# Tuning a helical minibinder against a Mur ligase C-terminal domain

The target is a Mur ligase C-terminal domain-containing protein from a Nitrospinaceae bacterium: MDHRIELVRTVHGVDFVNDSKGTNLGALHKSLENFSRPIILIAGGKDKGGDFQTLKIPFKKKVKHLVLIGETKDKFREVLNGSLSYEDAENMEDAVKRAMKKSRSGDIVLLSPGCSSFDMFLDFNDRGNQFKKIVSRL

The starting design is a 75-residue minibinder: QNWISEERQRQRLEAKLARYPELAEQYREVDALLRASQADPDNSPDARQRRKAARARLLRKRAKIEDRVEELDAQ

The site is mostly loops. One target stretch, K46 to G49, combines charged side chains with a glycine, while another, S116 to D123, mixes hydrophobic residues with aspartates and leads into a helix at F124. G70, E71, K73, K75 and E90 also belong to the site.

Every structure and outcome here is a computer prediction, and none comes from an assay. Each round modifies the baseline, meaning the best design so far. The first baseline is the starting design, which cannot be placed reliably on the target.

## Round 1: E70Q

E70Q, in the binder's third helix, ranks worse than the baseline. Glutamine keeps the shape of glutamate but drops its charge. Neither version has a dependable binding mode, so no particular contact can be blamed.

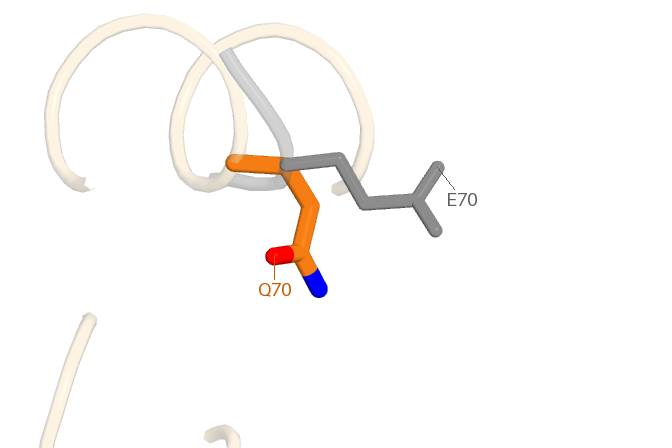
E70Q with the old binder overlaid on the new pose, old side chain gray and new orange; target residues, blue in these close-ups, are too distant to appear. Each close-up shows one of several predicted models, with close polar atoms joined by dashes; the text goes by what most predictions agree on, which may be fewer bonds.

## Round 2: K16P, L59I, E70I

Combining K16P in helix 1 with L59I and E70I in helix 3 is predicted to destabilize the complex. Proline lacks a backbone NH, and β-branched isoleucine suits helices less well than leucine. Helix strain is plausible, but the placement remains too uncertain to tell.

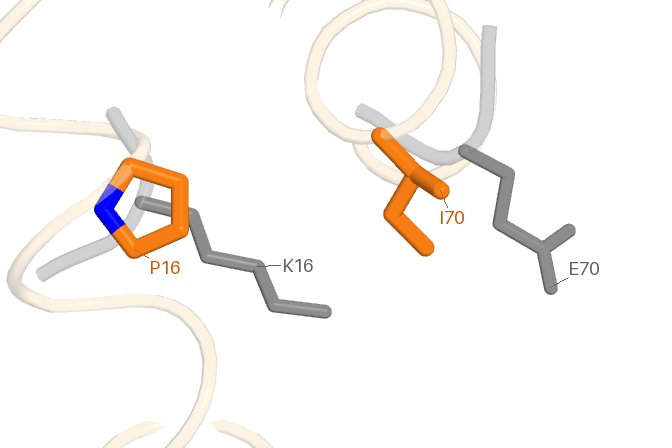
E70I and K16P, with the old binder superposed on the new pose and no target residue in range.

## Round 3: R12E, R60H, E70I

R12E in helix 1, with R60H and E70I in helix 3, is expected to reduce affinity. The binder loses two arginines, one through a charge reversal, and trades an acid for a hydrophobe. There is still no credible interface to interpret.

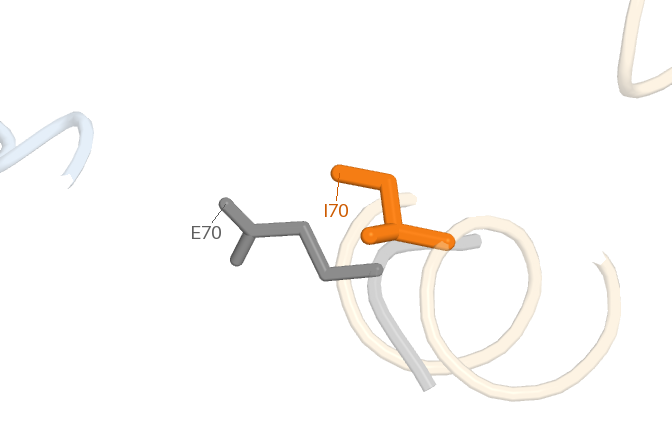
E70I after overlaying the old binder on the new pose, with no target residue near enough to show.

## Round 4: Q9F, E66F

The pair Q9F and E66F ranks worse. Polar side chains on helices 1 and 3 become aromatic rings, which can bury plenty of surface if they meet a complementary patch. Here the extra hydrophobic area does not settle the binder into a defined position.

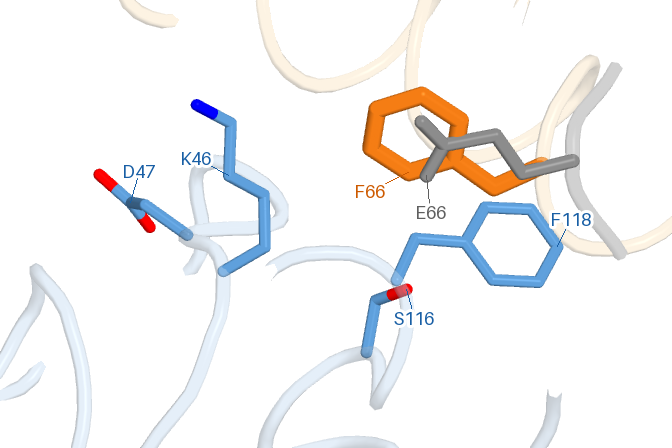
E66F with target K46, D47, S116 and F118.

## Round 5: E70A

E70A is predicted to destabilize the complex. Alanine is a good helix former, but it removes the charge and most of the side chain. With the docking unresolved, the cause stays open.

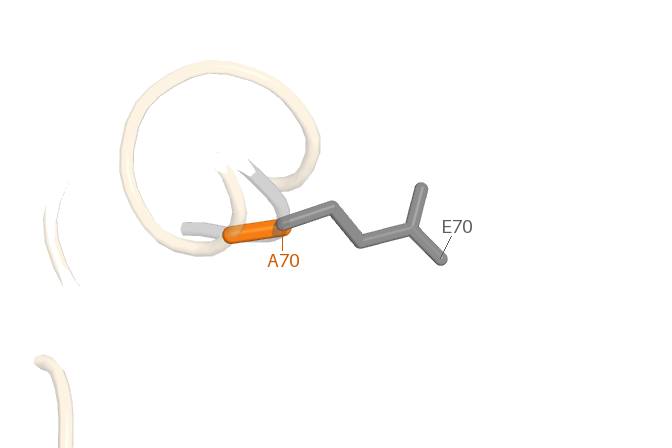
E70A, with the old binder aligned to the new pose and no target residue nearby.

## Round 6: Q9R, R12K, R62H

With Q9R and R12K in helix 1 and R62H in helix 3, affinity is expected to fall. Roughly speaking, a positive charge moves from one helix to the other. That redistribution yields no trustworthy orientation on the target.

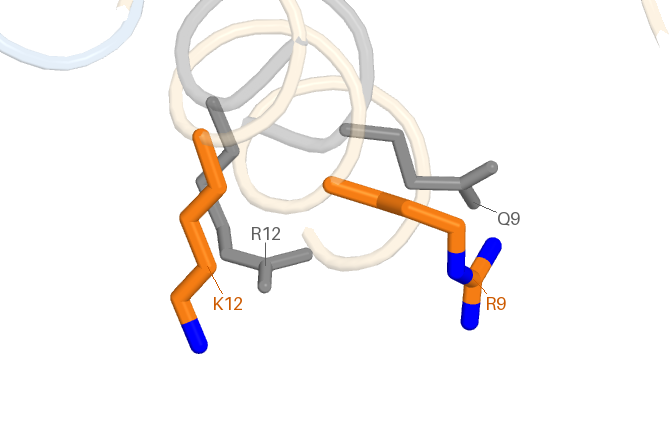
Q9R and R12K, with the old binder laid over the new pose and no target residue within view.

## Round 7: N2H, Q9K, R60I

N2H in the N-terminal loop, Q9K in helix 1 and R60I in helix 3 together rank worse. Every replacement for binder Q9 so far has come in a losing design, but always alongside other substitutions and without a reliable interface, so the evidence against them is weak.

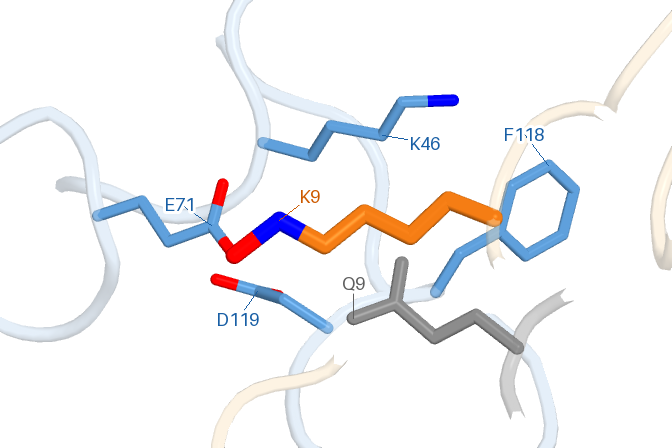
Q9K with target K46, E71, F118 and D119.

## Round 8: I4M, L59Q, A63Q

The set I4M, L59Q and A63Q is predicted to destabilize the complex. The N-terminal loop gets a flexible, unbranched hydrophobe, and helix 3 gets two polar amides in place of nonpolar groups. How this variant would meet the target remains unclear.

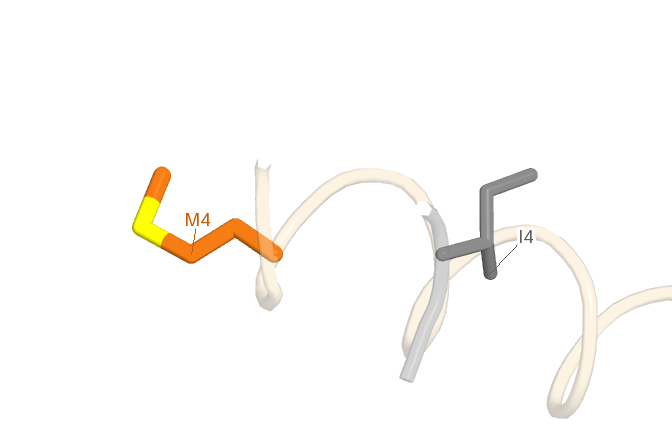
I4M, with the old binder superposed on the new pose and the target out of range.

## Round 9: D67P

D67P is expected to reduce affinity. A proline inside helix 3 would interrupt its backbone hydrogen bonds and could kink it. That is an inference from general chemistry, since neither design docks convincingly.

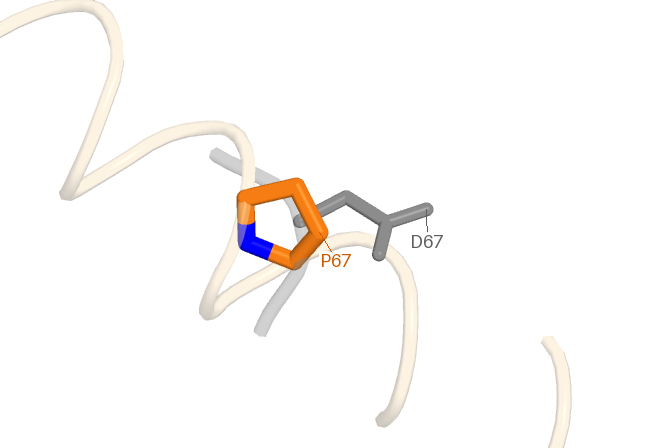
D67P in an overlay of the old binder on the new pose, with no target residue close by.

## Round 10: K16G, R60M

K16G in helix 1 plus R60M in helix 3 ranks worse. Two positive charges disappear and glycine may loosen the first helix, though no dependable contacts exist to test either explanation. The starting design remains the baseline.

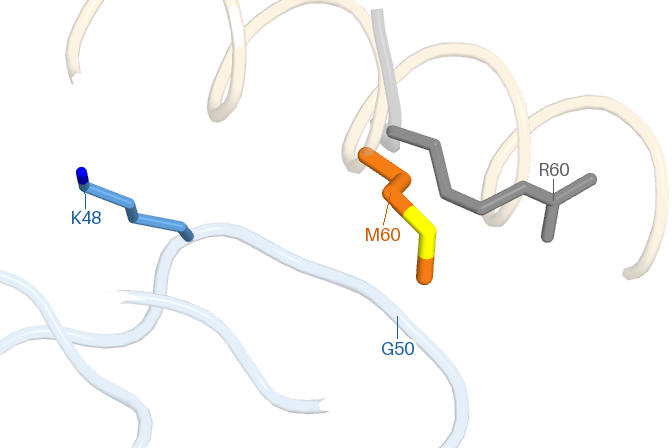
R60M, with the old binder overlaid on the new pose, beside target K48 and G50.

## Round 11: I4L, A63G

I4L in the N-terminal loop, paired with A63G in helix 3, is predicted to stabilize the complex greatly. The binder now takes up a defined position. Its L4 forms a main-chain hydrogen bond with the backbone of target D119, and its G63 just grazes target K48.

Because that bond uses backbone atoms, leucine may help indirectly, by letting the loop adopt a suitable shape. Removing the methyl group at position 63 may also let helix 3 approach the target's K48 loop. Neither substitution is tested alone, so they share the credit, and both enter the baseline.

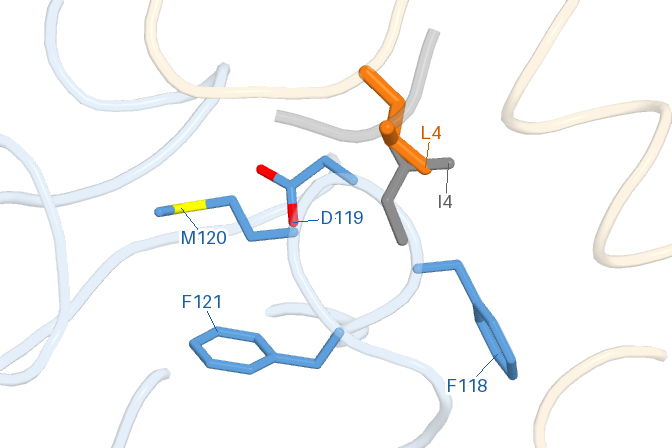
I4L with target F118, D119, M120 and F121.

## Round 12: N2R, E70Q

N2R with E70Q ranks far worse. In the baseline, binder N2 rests against target E90. Arginine might seem a natural partner for that acid, yet it makes only a glancing contact.

Binder E70 lies against target F118, D123 and F124 and hydrogen-bonds to the F124 backbone. Q70 keeps the packing with D123 and F124 but loses both the F118 contact and the hydrogen bond. Either site could contribute to the drop.

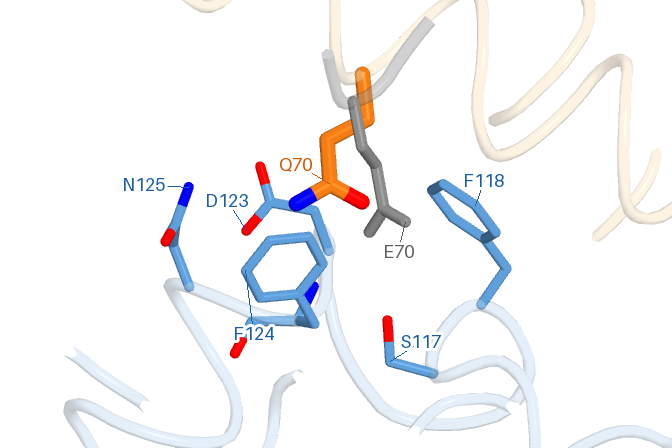
E70Q with target S117, F118, D123, F124 and N125.

## Round 13: E70Q

On its own, E70Q is expected to reduce affinity sharply, so a large loss does not require N2R. This time Q70 retains the packing against target F118, D123 and F124, along with the hydrogen bond to the F124 backbone.

The contacts therefore do not explain the result. A carboxylate may accept that backbone hydrogen bond more strongly than an amide does in this setting, but that is conjecture.

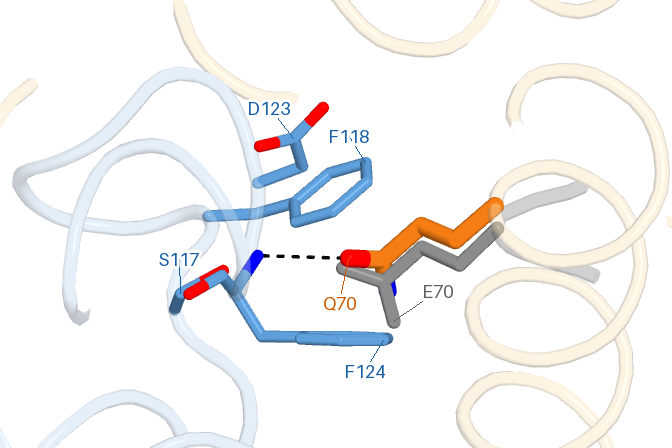
E70Q alongside target S117, F118, D123 and F124.

## Round 14: E29A, V69W, E70Q

E29A, V69W and E70Q together are predicted to stabilize the complex. Binder position 29, in helix 2, has no persistent target contact either way. In helix 3, V69 only brushes target F118, whereas the larger W69 packs against it. Q70 stays against D123 and F124, giving up the F118 contact and the bond to the F124 backbone while gaining a hydrogen bond to D123.

The rest of the interface shifts too. Binder A56 now meets target G49, binder L13 leaves F118, and binder K16 loses its salt bridge to D123.

Since E70Q alone is so costly, its partners evidently change the balance. A reasonable inference is that tryptophan covers F118 and leaves glutamine free to engage D123, although E29A cannot be ruled out. All three carry forward.

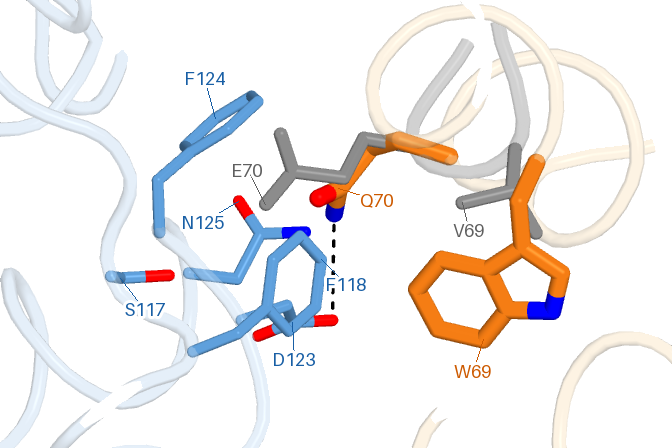
E70Q and V69W with target S117, F118, D123, F124 and N125.

## Round 15: D46A

D46A ranks better and joins the baseline. This binder position in helix 3 makes no lasting target contact as either aspartate or alanine, yet binder L13 regains its packing against target F118. The effect is presumably indirect, perhaps through a change in helix stability or in the binder's net charge.

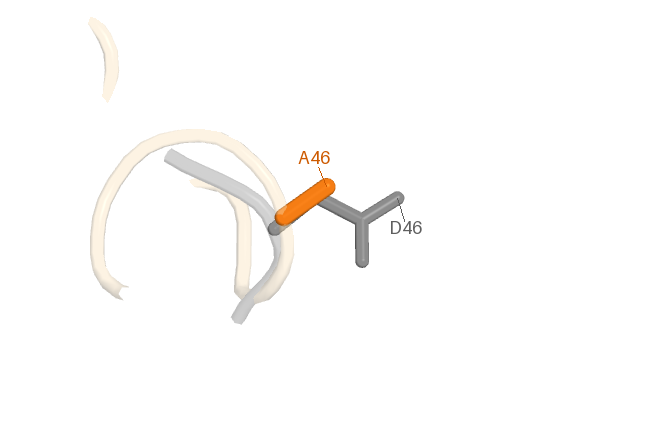
D46A, with no target residue close enough to draw.

## Round 16: L4F, E6Q

L4F in the N-terminal loop and E6Q in helix 1 are predicted to destabilize the complex severely. Binder F4 leans on target M120, but the main-chain hydrogen bond that L4 makes with D119 is gone. Q6 hydrogen-bonds to target E71, where E6 has no consistent partner in the baseline. Farther along, binder K16 loses its hydrogen bond to the backbone of target L122.

The bulky ring may pull the loop out of register, with the new side-chain contacts failing to repay the lost bonds to the target backbone. E6Q could also contribute. The baseline keeps L4 and E6.

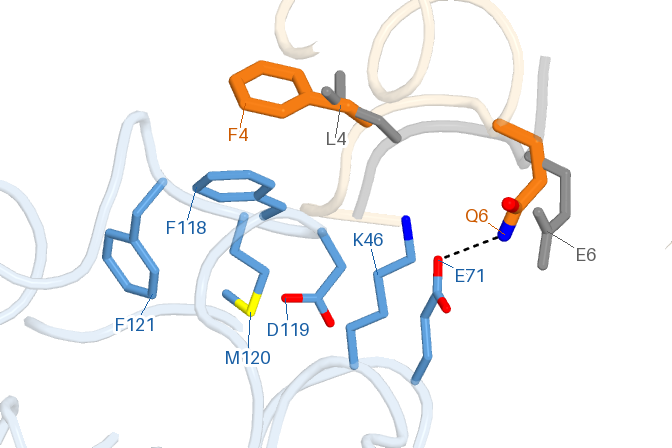
L4F and E6Q with target K46, E71, F118, D119, M120 and F121.

## Round 17: L13M, A53L, L59R

L13M, A53L and L59R together are expected to enhance affinity, and all are kept. In helix 1, M13 packs against target F118 just as leucine does. Position 53, in helix 3, remains without a regular target contact.

The clearest change is at binder position 59. Leucine lies against target D47 and G49, while arginine gives up G49, keeps the D47 packing and adds a salt bridge to it. Pairing that acid plausibly outweighs the repulsion from nearby target K75, though the three substitutions are not separated.

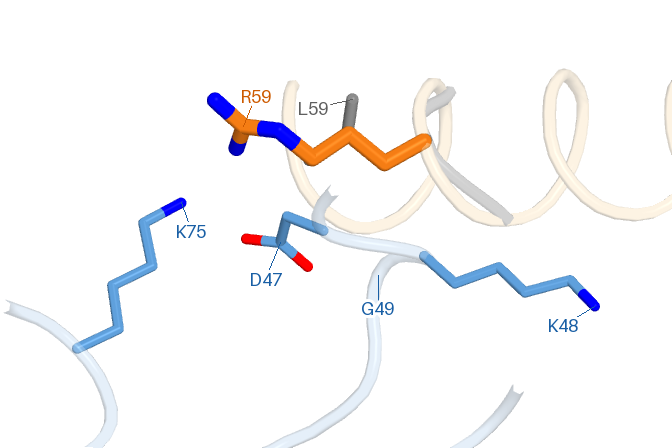
L59R with target D47, K48, G49 and K75.

## What the target wants from a binder

The best design comes from round 17. It ranks far better than the start, has a confidently predicted interface, and carries I4L, L13M, E29A, D46A, A53L, L59R, A63G, V69W and E70Q.

Its sequence is: QNWLSEERQRQRMEAKLARYPELAEQYRAVDALLRASQADPDNSPAARQRRKLARARLRRKRGKIEDRWQELDAQ

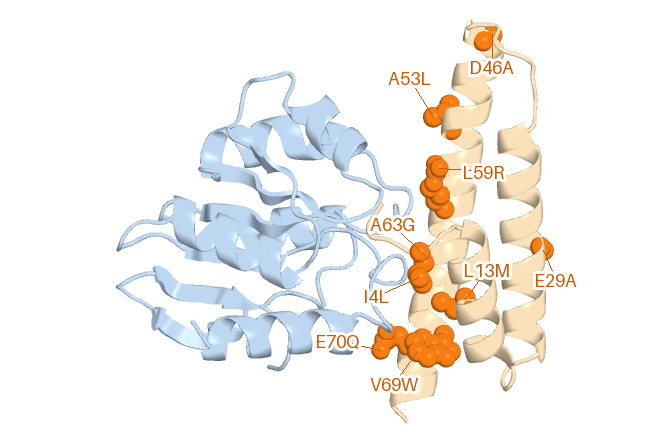
The final complex, with the target pale blue, the binder pale orange and side chains that differ from the start as orange spheres.

The predictions favor surrounding target F118 with nonpolar surface. Binder M13 and W69 supply it, helped by the side chains of Q9, K16 and E66. At the N-terminus, they favor leucine at position 4, with its backbone bonded to target D119, while binder W3 lies across target G70, E71, K73 and D119 and binder N2 rests on E90.

The surrounding loops suit polar partners. Binder E6, R59 and D67 form salt bridges with target K46, D47 and K48, respectively. Binder Q9 hydrogen-bonds to target K46 and E71, and binder E66 to S116. Binder R60 and K16 reach the backbones of target G49 and L122. Glycine at binder position 63 may leave useful room near K48.

Binder position 70, beside target D123 and F124, depends on context: the predictions favor glutamate unless glutamine arrives with V69W and E29A. They argue against proline within the helices and against the L4F and E6Q pair.

Some like charges remain close, with binder E6 near target E71, R59 near K75, R62 near K46 and D73 near D123. Whether relieving them would improve predicted affinity is unresolved.